Q: What is the target, and where is the site?

A: It is a putative Fis-like DNA-binding protein from Pseudomonadota, and the site spans several helices and a loop. All structures and outcomes here are computed, not measured.

Q: The target sequence is: MQSDGKLSLAVRESLDEYFTHLDGQPPHAIYDMVLGCVEKPMLEYVLNKVGGNQSKAAEMLGINRNTLRKKMAIYGLE

The starting binder, a nanobody, is: QVQLQESGGGLVQPGGSLRLSCAASGFTFSILVMRWYRQAPGEEREFVAFITRITGVINYADSVKGRFTISRDNGKNTLYLQMNSLKPEDTAVYFCVAQEGLRPGSWGQGTQVTVSS

This is the structural model for those sequences.
Amino acid sequence: MQSDGKLSLAVRESLDEYFTHLDGQPPHAIYDMVLGCVEKPMLEYVLNKVGGNQSKAAEMLGINRNTLRKKMAIYGLE
Amino acid sequence: QVQLQESGGGLVQPGGSLRLSCAASGFTFSILVMRWYRQAPGEEREFVAFITRITGVINYADSVKGRFTISRDNGKNTLYLQMNSLKPEDTAVYFCVAQEGLRPGSWGQGTQVTVSS
């Protein structure tokens, strides 16, 4: 196991639990499920830190403003 | 949390078409993956198709490829399944399933599709 910290461990543990409970079903769409679990709280945190200012949030996140807006729509953060 | 209601099922002749709808309500912004499953009498549930929101990936079971099309209208929180070239083997109750993160998915009550002469 890499000693990469809490986030990496949480992802691995969550996936271990997911695979344990598949109950004979094939796994599907892991990428979206994991990405959503990480991406949404990251966006919420940064937006809160900058008081909802999307330009400042985009700069802090290192993504362009249009990308941030699209992600906010996906997660209902508008 | 999320409530799902399927509609659009019915009786159709072989070779015919149906369009299924699944309306989602409640906490819909947590839904990143939506799926269709089906279950014929006396059989286990069978995967039909899924669509993802973040990456936009669509996938089908081999048995329905080329005949079924899954789509999603995020503005109406509605999932669709266009079913063409229907066969008697497609007869089943069709279920809409919404996935919230890595937890088990939420299931609708299903809609009956019957393909018969």

Numbering runs sequentially along each chain, and mutations are always the binder's. The parent is the best design so far.

Suppose R35S, F50Q, T55R and L102I are present. Binder Arg35 and Phe50 meet target His28, Thr55 hydrogen-bonds to target Asp32, and Leu102 lies against target Ser14, Tyr18, Met33 and Val34. Is this a poorer binder?

A: Yes, it is predicted to be poorer. No reliable pose emerges, so the cause is unclear.

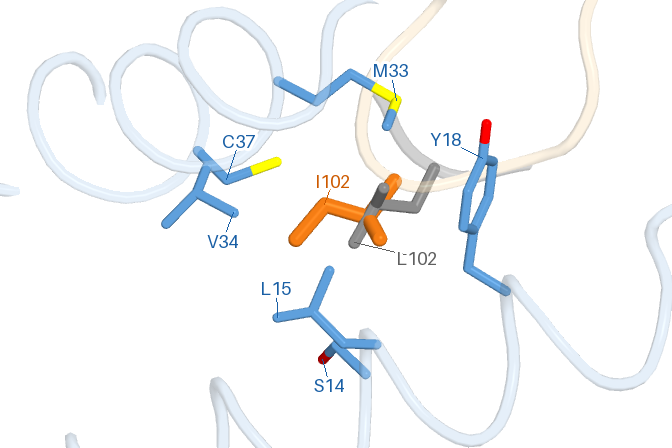
L102I near target Tyr18, Met33 and Val34, with the old side chain gray, the new one orange and target residues blue. Only one of the repeated predictions is pictured each time, with dashes for its possible hydrogen bonds; some don't hold up in repeat predictions, and the text doesn't count them.

Q: Binder Phe29 touches target Tyr75 and Gly76, and Val33 touches target Ala29. Is the effect of F29S with V33L positive, negative or null?

A: Null, by prediction, so the parent stays. Binder Ser29 grazes target Lys40, and Leu33 keeps the Ala29 contact. Binder Leu32 trades target Tyr75 for Met33, and Arg53 loses a hydrogen bond to target Ala73. The lost contacts seem dispensable.

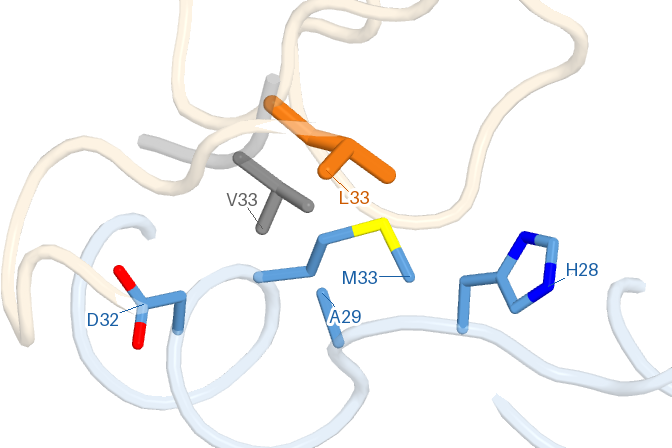
V33L beside target His28, Ala29 and Met33.

Q: Should I worry about L32H with T52Y? Binder Leu32 rests on target Gly36 and Tyr75, and Thr52 on target Asp32.

A: Yes, binding is predicted to worsen greatly, with no dependable pose. Histidine may be too polar or tyrosine too bulky.

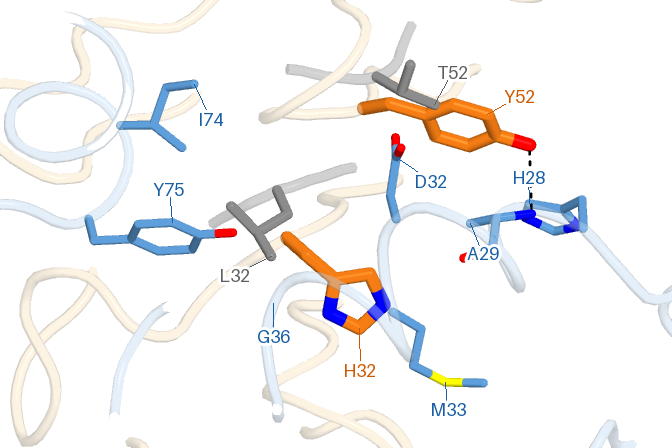
L32H and T52Y near target Asp32, Gly36 and Tyr75.

Q: Does V33T with I54Q bind more tightly than the parent? Binder Val33 meets target Ala29, and Ile54 sits against target Asp32, Leu35 and Tyr75.

A: No, modelled binding is far weaker, and the pose is uncertain. Both mutations put polar groups at nonpolar contacts, where shedding water may be costly.

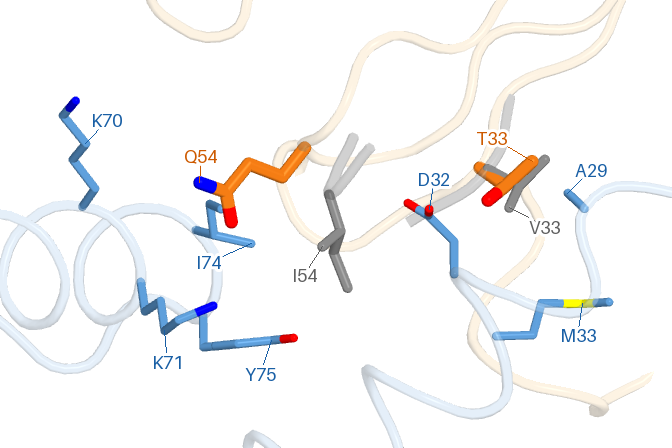
I54Q and V33T, laid onto the parent's pose, near target Ala29, Asp32 and Tyr75.

Q: Suppose the binder carries V33L, R35K, F50M and T52L, replacing residues that meet target His28, Ala29 and Asp32. Does it become poorer?

A: Yes, much poorer in the prediction, with no convincing placement. V33L was tolerated earlier, so suspicion falls on the other three.

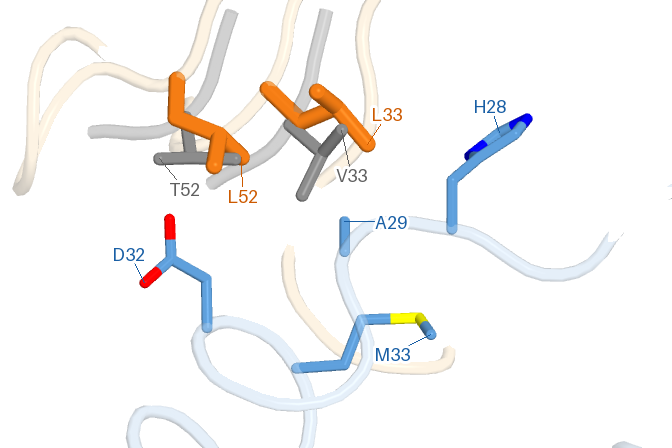
T52L and V33L near target His28, Ala29 and Asp32.

Q: Binder Thr55 touches target Tyr31 and hydrogen-bonds to target Asp32 through both backbone and side chain. Is T55S positive, negative or null?

A: Null for predicted affinity, and it is not kept. Serine makes the same contacts, suggesting that threonine's methyl group adds little.

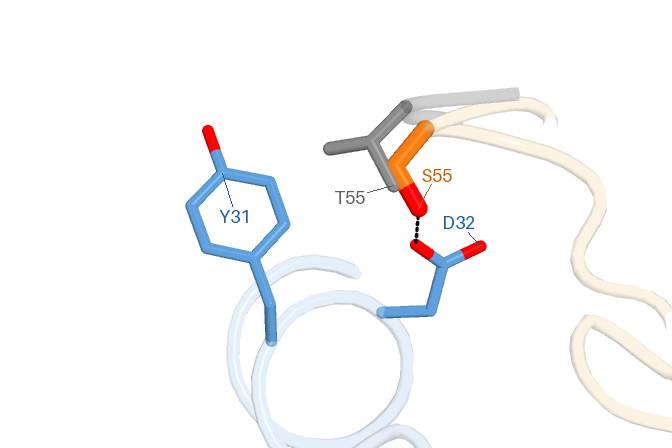
T55S beside target Tyr31 and Asp32.

Q: F29L removes the ring lying on target Tyr75 and Gly76. Should I worry?

A: No, it seems to leave predicted binding alone, and the parent stays. Binder Leu29 finds no lasting contact, so the ring probably contributes little.

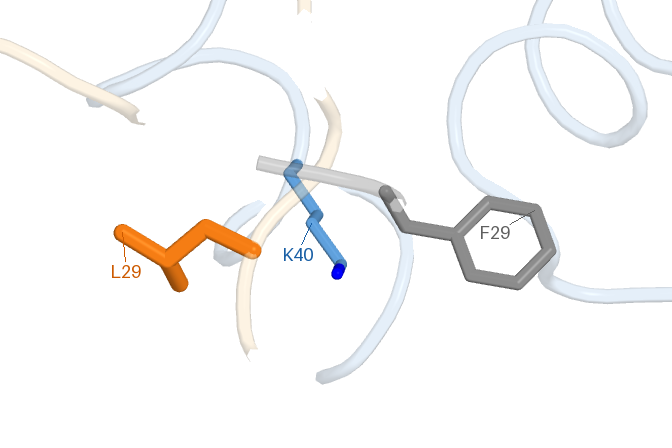
F29L near target Lys40, with the old binder laid onto the new pose.

Q: Binder Val33 touches target Ala29, and Phe50 touches target His28. Does V33L with F50Y bind more tightly?

A: Yes, it is predicted to, and it becomes the parent. Binder Leu33 reaches both target residues, while Tyr50 stays against His28. Fuller packing around this target loop may explain the gain, though neither mutation is tested alone and V33L brought no benefit alongside F29S.

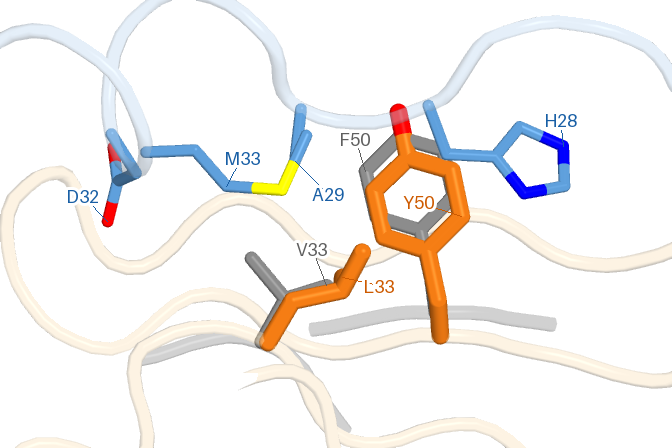
V33L and F50Y around target His28 and Ala29.

Q: Suppose F29E, R53L, G101S and R103L are added. Binder Phe29 now touches target Gly76, Arg53 meets target Asp32 and Ile74, Gly101 grazes target Met33 and Cys37, and Arg103 has no stable partner. Is the binder poorer?

A: No, it is predicted to be better, and all four carry forward. Binder Glu29 forms a salt bridge with target Lys40, Leu53 lies on target Ile74, Ser101 keeps the same light contacts, and Leu103 brushes target Glu17. Binder Leu32 also gains target Met33. Charge pairing and nonpolar packing are plausible contributors, but their shares are unknown.

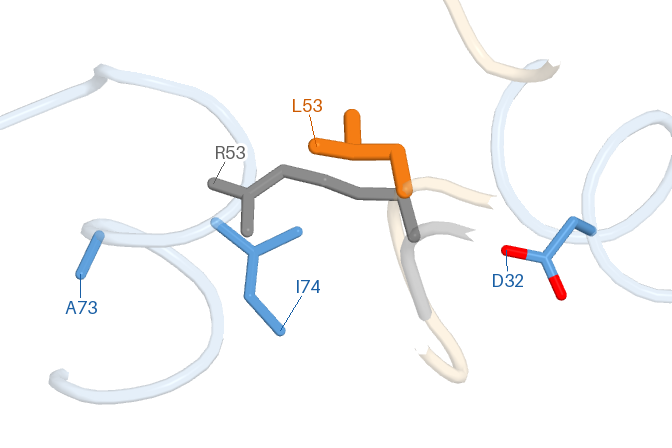
R53L near target Asp32, Ala73 and Ile74.

Q: What is the effect of S30K, L32H, Q99Y and E100F? Binder Ser30 hydrogen-bonds to target Lys40, Leu32 touches target Met33 and Gly36, Gln99 also touches Met33, and Glu100 grazes target Cys37.

A: Strongly negative for predicted affinity, with no trustworthy pose. The new lysine might repel target Lys40, or the rings might crowd the helix.

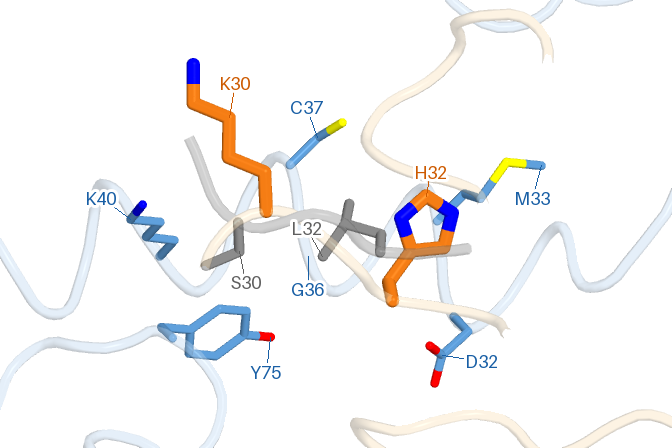
L32H and S30K near target Met33, Gly36 and Lys40.

Q: Binder Gly105 makes no lasting target contact. Might G105V wreck binding anyway?

A: No, it is expected to enhance it, and it joins the parent. Val105 has no steady contact either, but binder Leu103 now settles against target Glu17, Tyr18 and His21. Replacing flexible glycine may hold the CDR3 loop in a useful shape.

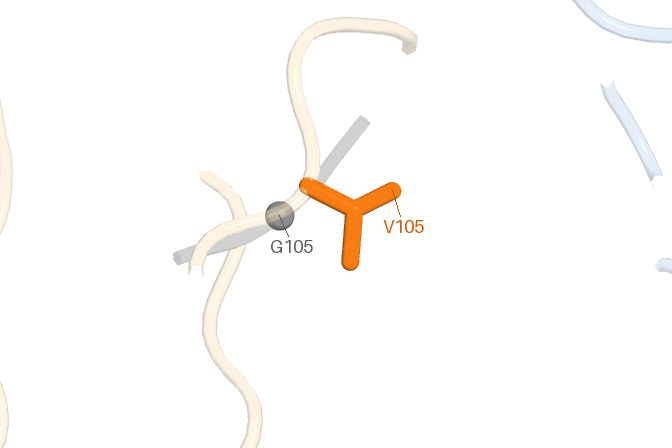
G105V, with no target residue close enough to be drawn.

Q: Binder Glu29 pairs with target Lys40, and Tyr50 touches target His28. Does reverting both, with E29F and Y50F, tighten binding?

A: No, computed binding is weaker. Binder Phe29 lies along target Gly36, Cys37, Lys40 and Pro41, and Phe50 still meets His28. The new packing apparently cannot make up for losing the salt bridge, the hydroxyl or both.

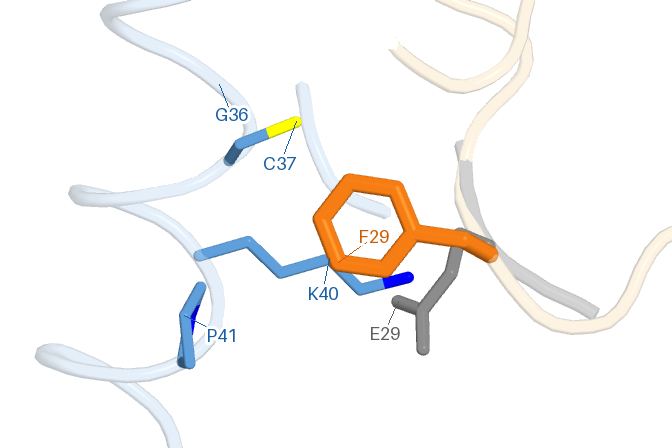
E29F beside target Gly36, Cys37, Lys40 and Pro41.

Q: Suppose S30V, L32P, T52Y and L53N are present. Binder Ser30 bonds to target Lys40, Leu32 covers target Met33 and Gly36, and Thr52 and Leu53 bond to target Asp32, with Leu53 also on target Ile74. Is the binder poorer?

A: Yes, far poorer by prediction, and it cannot be placed reliably. Lost hydrogen bonds, a proline-distorted loop or tyrosine's bulk could each contribute.

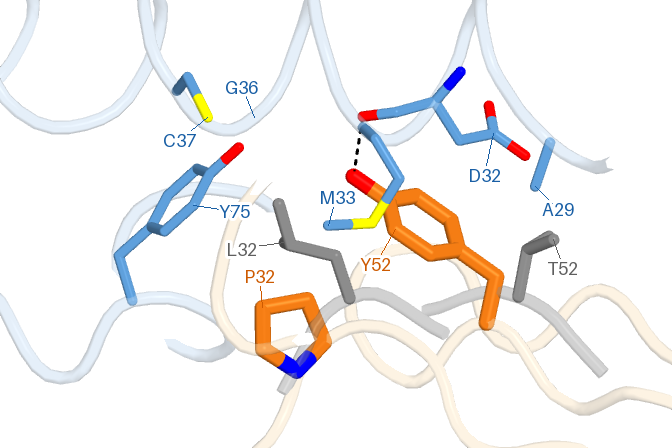
T52Y and L32P near target Asp32, Met33 and Gly36.

Q: Binder Tyr50 meets target His28, and Leu103 meets target Glu17, Tyr18 and His21. Is Y50H with L103I positive, negative or null?

A: Strongly negative in the prediction. Both new residues keep those partners, but binder Leu33 loses its packing on His28, and binder Arg35 and Tyr37 lose hydrogen bonds to target His28 and Gln25, respectively. The fit around the target loop seems to loosen, though either mutation could be responsible.

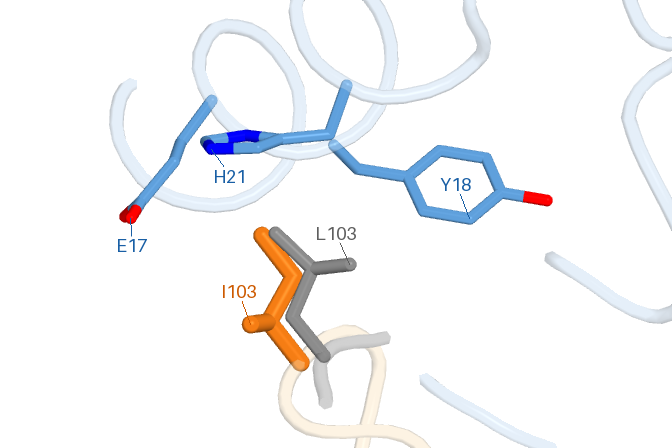
L103I beside target Glu17, Tyr18 and His21.

Q: Should I worry about R35K, L53V, S101G and L102N? Binder Arg35 bonds to target His28, Leu53 touches target Ile74, Ser101 grazes target Met33 and Cys37, and Leu102 nestles among target Ser14, Leu15, Tyr18, Met33 and Val34.

A: Yes, predicted binding falls sharply, and the pose shifts. Binder Asn102 bonds to target Glu17 and His21, Lys35 switches to target Gln25, and Val53 loses Ile74. Both bonds to target Lys40 disappear. Asparagine probably suits the hydrophobic patch badly, but this trial does not isolate it.

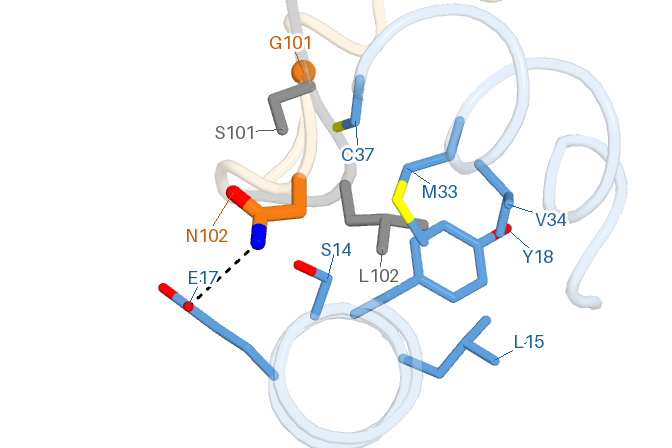
L102N and S101G near target Glu17, Tyr18 and Met33.

Q: Do E29G, R35E, Y50P and L102A tighten binding? The old residues hold target Lys40, His28 and that hydrophobic patch.

A: No, modelled binding is far weaker, without a credible pose. Several anchors are probably lost at once.

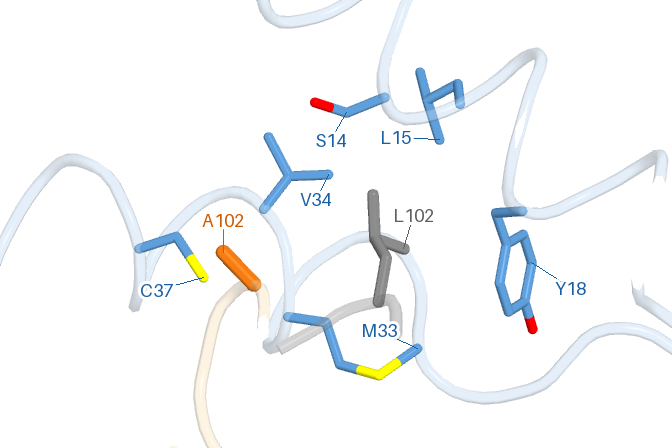
L102A, laid onto the parent's pose, near target Leu15, Tyr18, Met33 and Val34.

Q: Suppose T52N comes alone, replacing the threonine that touches and hydrogen-bonds to target Asp32. Is the binder poorer?

A: Yes, it is predicted to be far poorer, with no settled pose. Polarity alone seems insufficient here. Tyrosine and leucine also appeared in losing variants, consistent with a tight space suited to a small hydroxyl side chain.

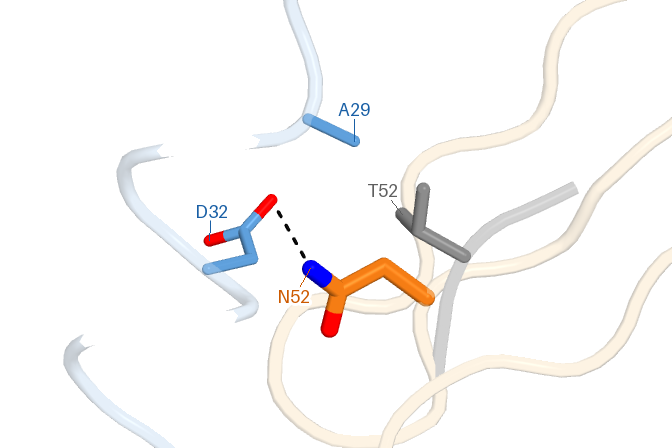
T52N near target Ala29 and Asp32.

Q: Binder Leu53 rests on target Ile74, and Leu103 on target Glu17, Tyr18 and His21. Is L53V with L103V positive, negative or null?

A: Strongly negative for computed affinity. Binder Val53 keeps its backbone bond to target Asp32 but loses Ile74, and Val103 retains only Glu17. Valine is probably too short at one or both positions.

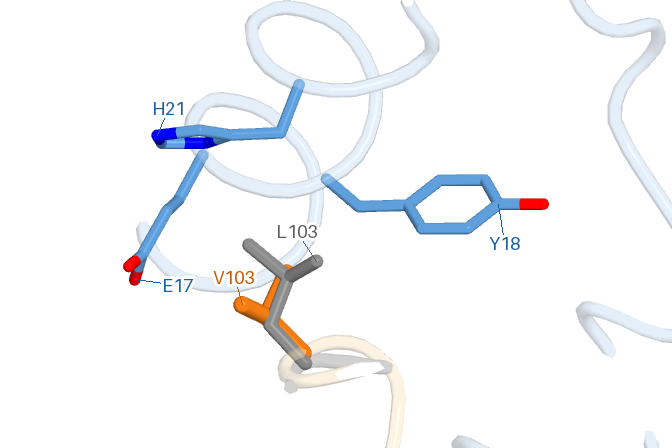
L103V beside target Glu17, Tyr18 and His21.

Q: Which design is best overall?

A: The one carrying F29E, V33L, F50Y, R53L, G101S, R103L and G105V. It is predicted to bind far better than the start, with a confidently modelled interface.

Its sequence is: QVQLQESGGGLVQPGGSLRLSCAASGFTESILLMRWYRQAPGEEREFVAYITLITGVINYADSVKGRFTISRDNGKNTLYLQMNSLKPEDTAVYFCVAQESLLPVSWGQGTQVTVSS

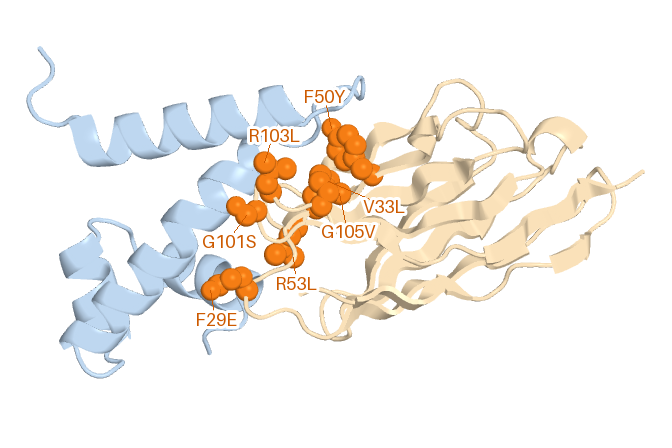
The final complex, with the target pale blue, the binder pale orange and side chains that differ from the start as orange spheres.

Q: What does this target want from a binder?

A: The predictions favor hydrogen bonds around target Asp32, from binder Thr52, the neighboring backbone and threonine or serine at 55. They favor enclosing target His28 with binder Leu33, Arg35, Phe47 and Tyr50, and meeting target Lys40 with binder Glu29 and Ser30.

Nonpolar packing comes from binder Leu32, Leu53 and Ile54, with Leu102 on the patch around target Tyr18 and Met33. Binder Leu103 lies alongside, apparently helped by Val105.

The predictions disfavor larger residues at binder position 52, polar or shorter replacements for those nonpolar contacts, and disturbing the fit around target His28. Most of these preferences come from combined mutations, so the firmest are Thr52 and Val105, each tested alone.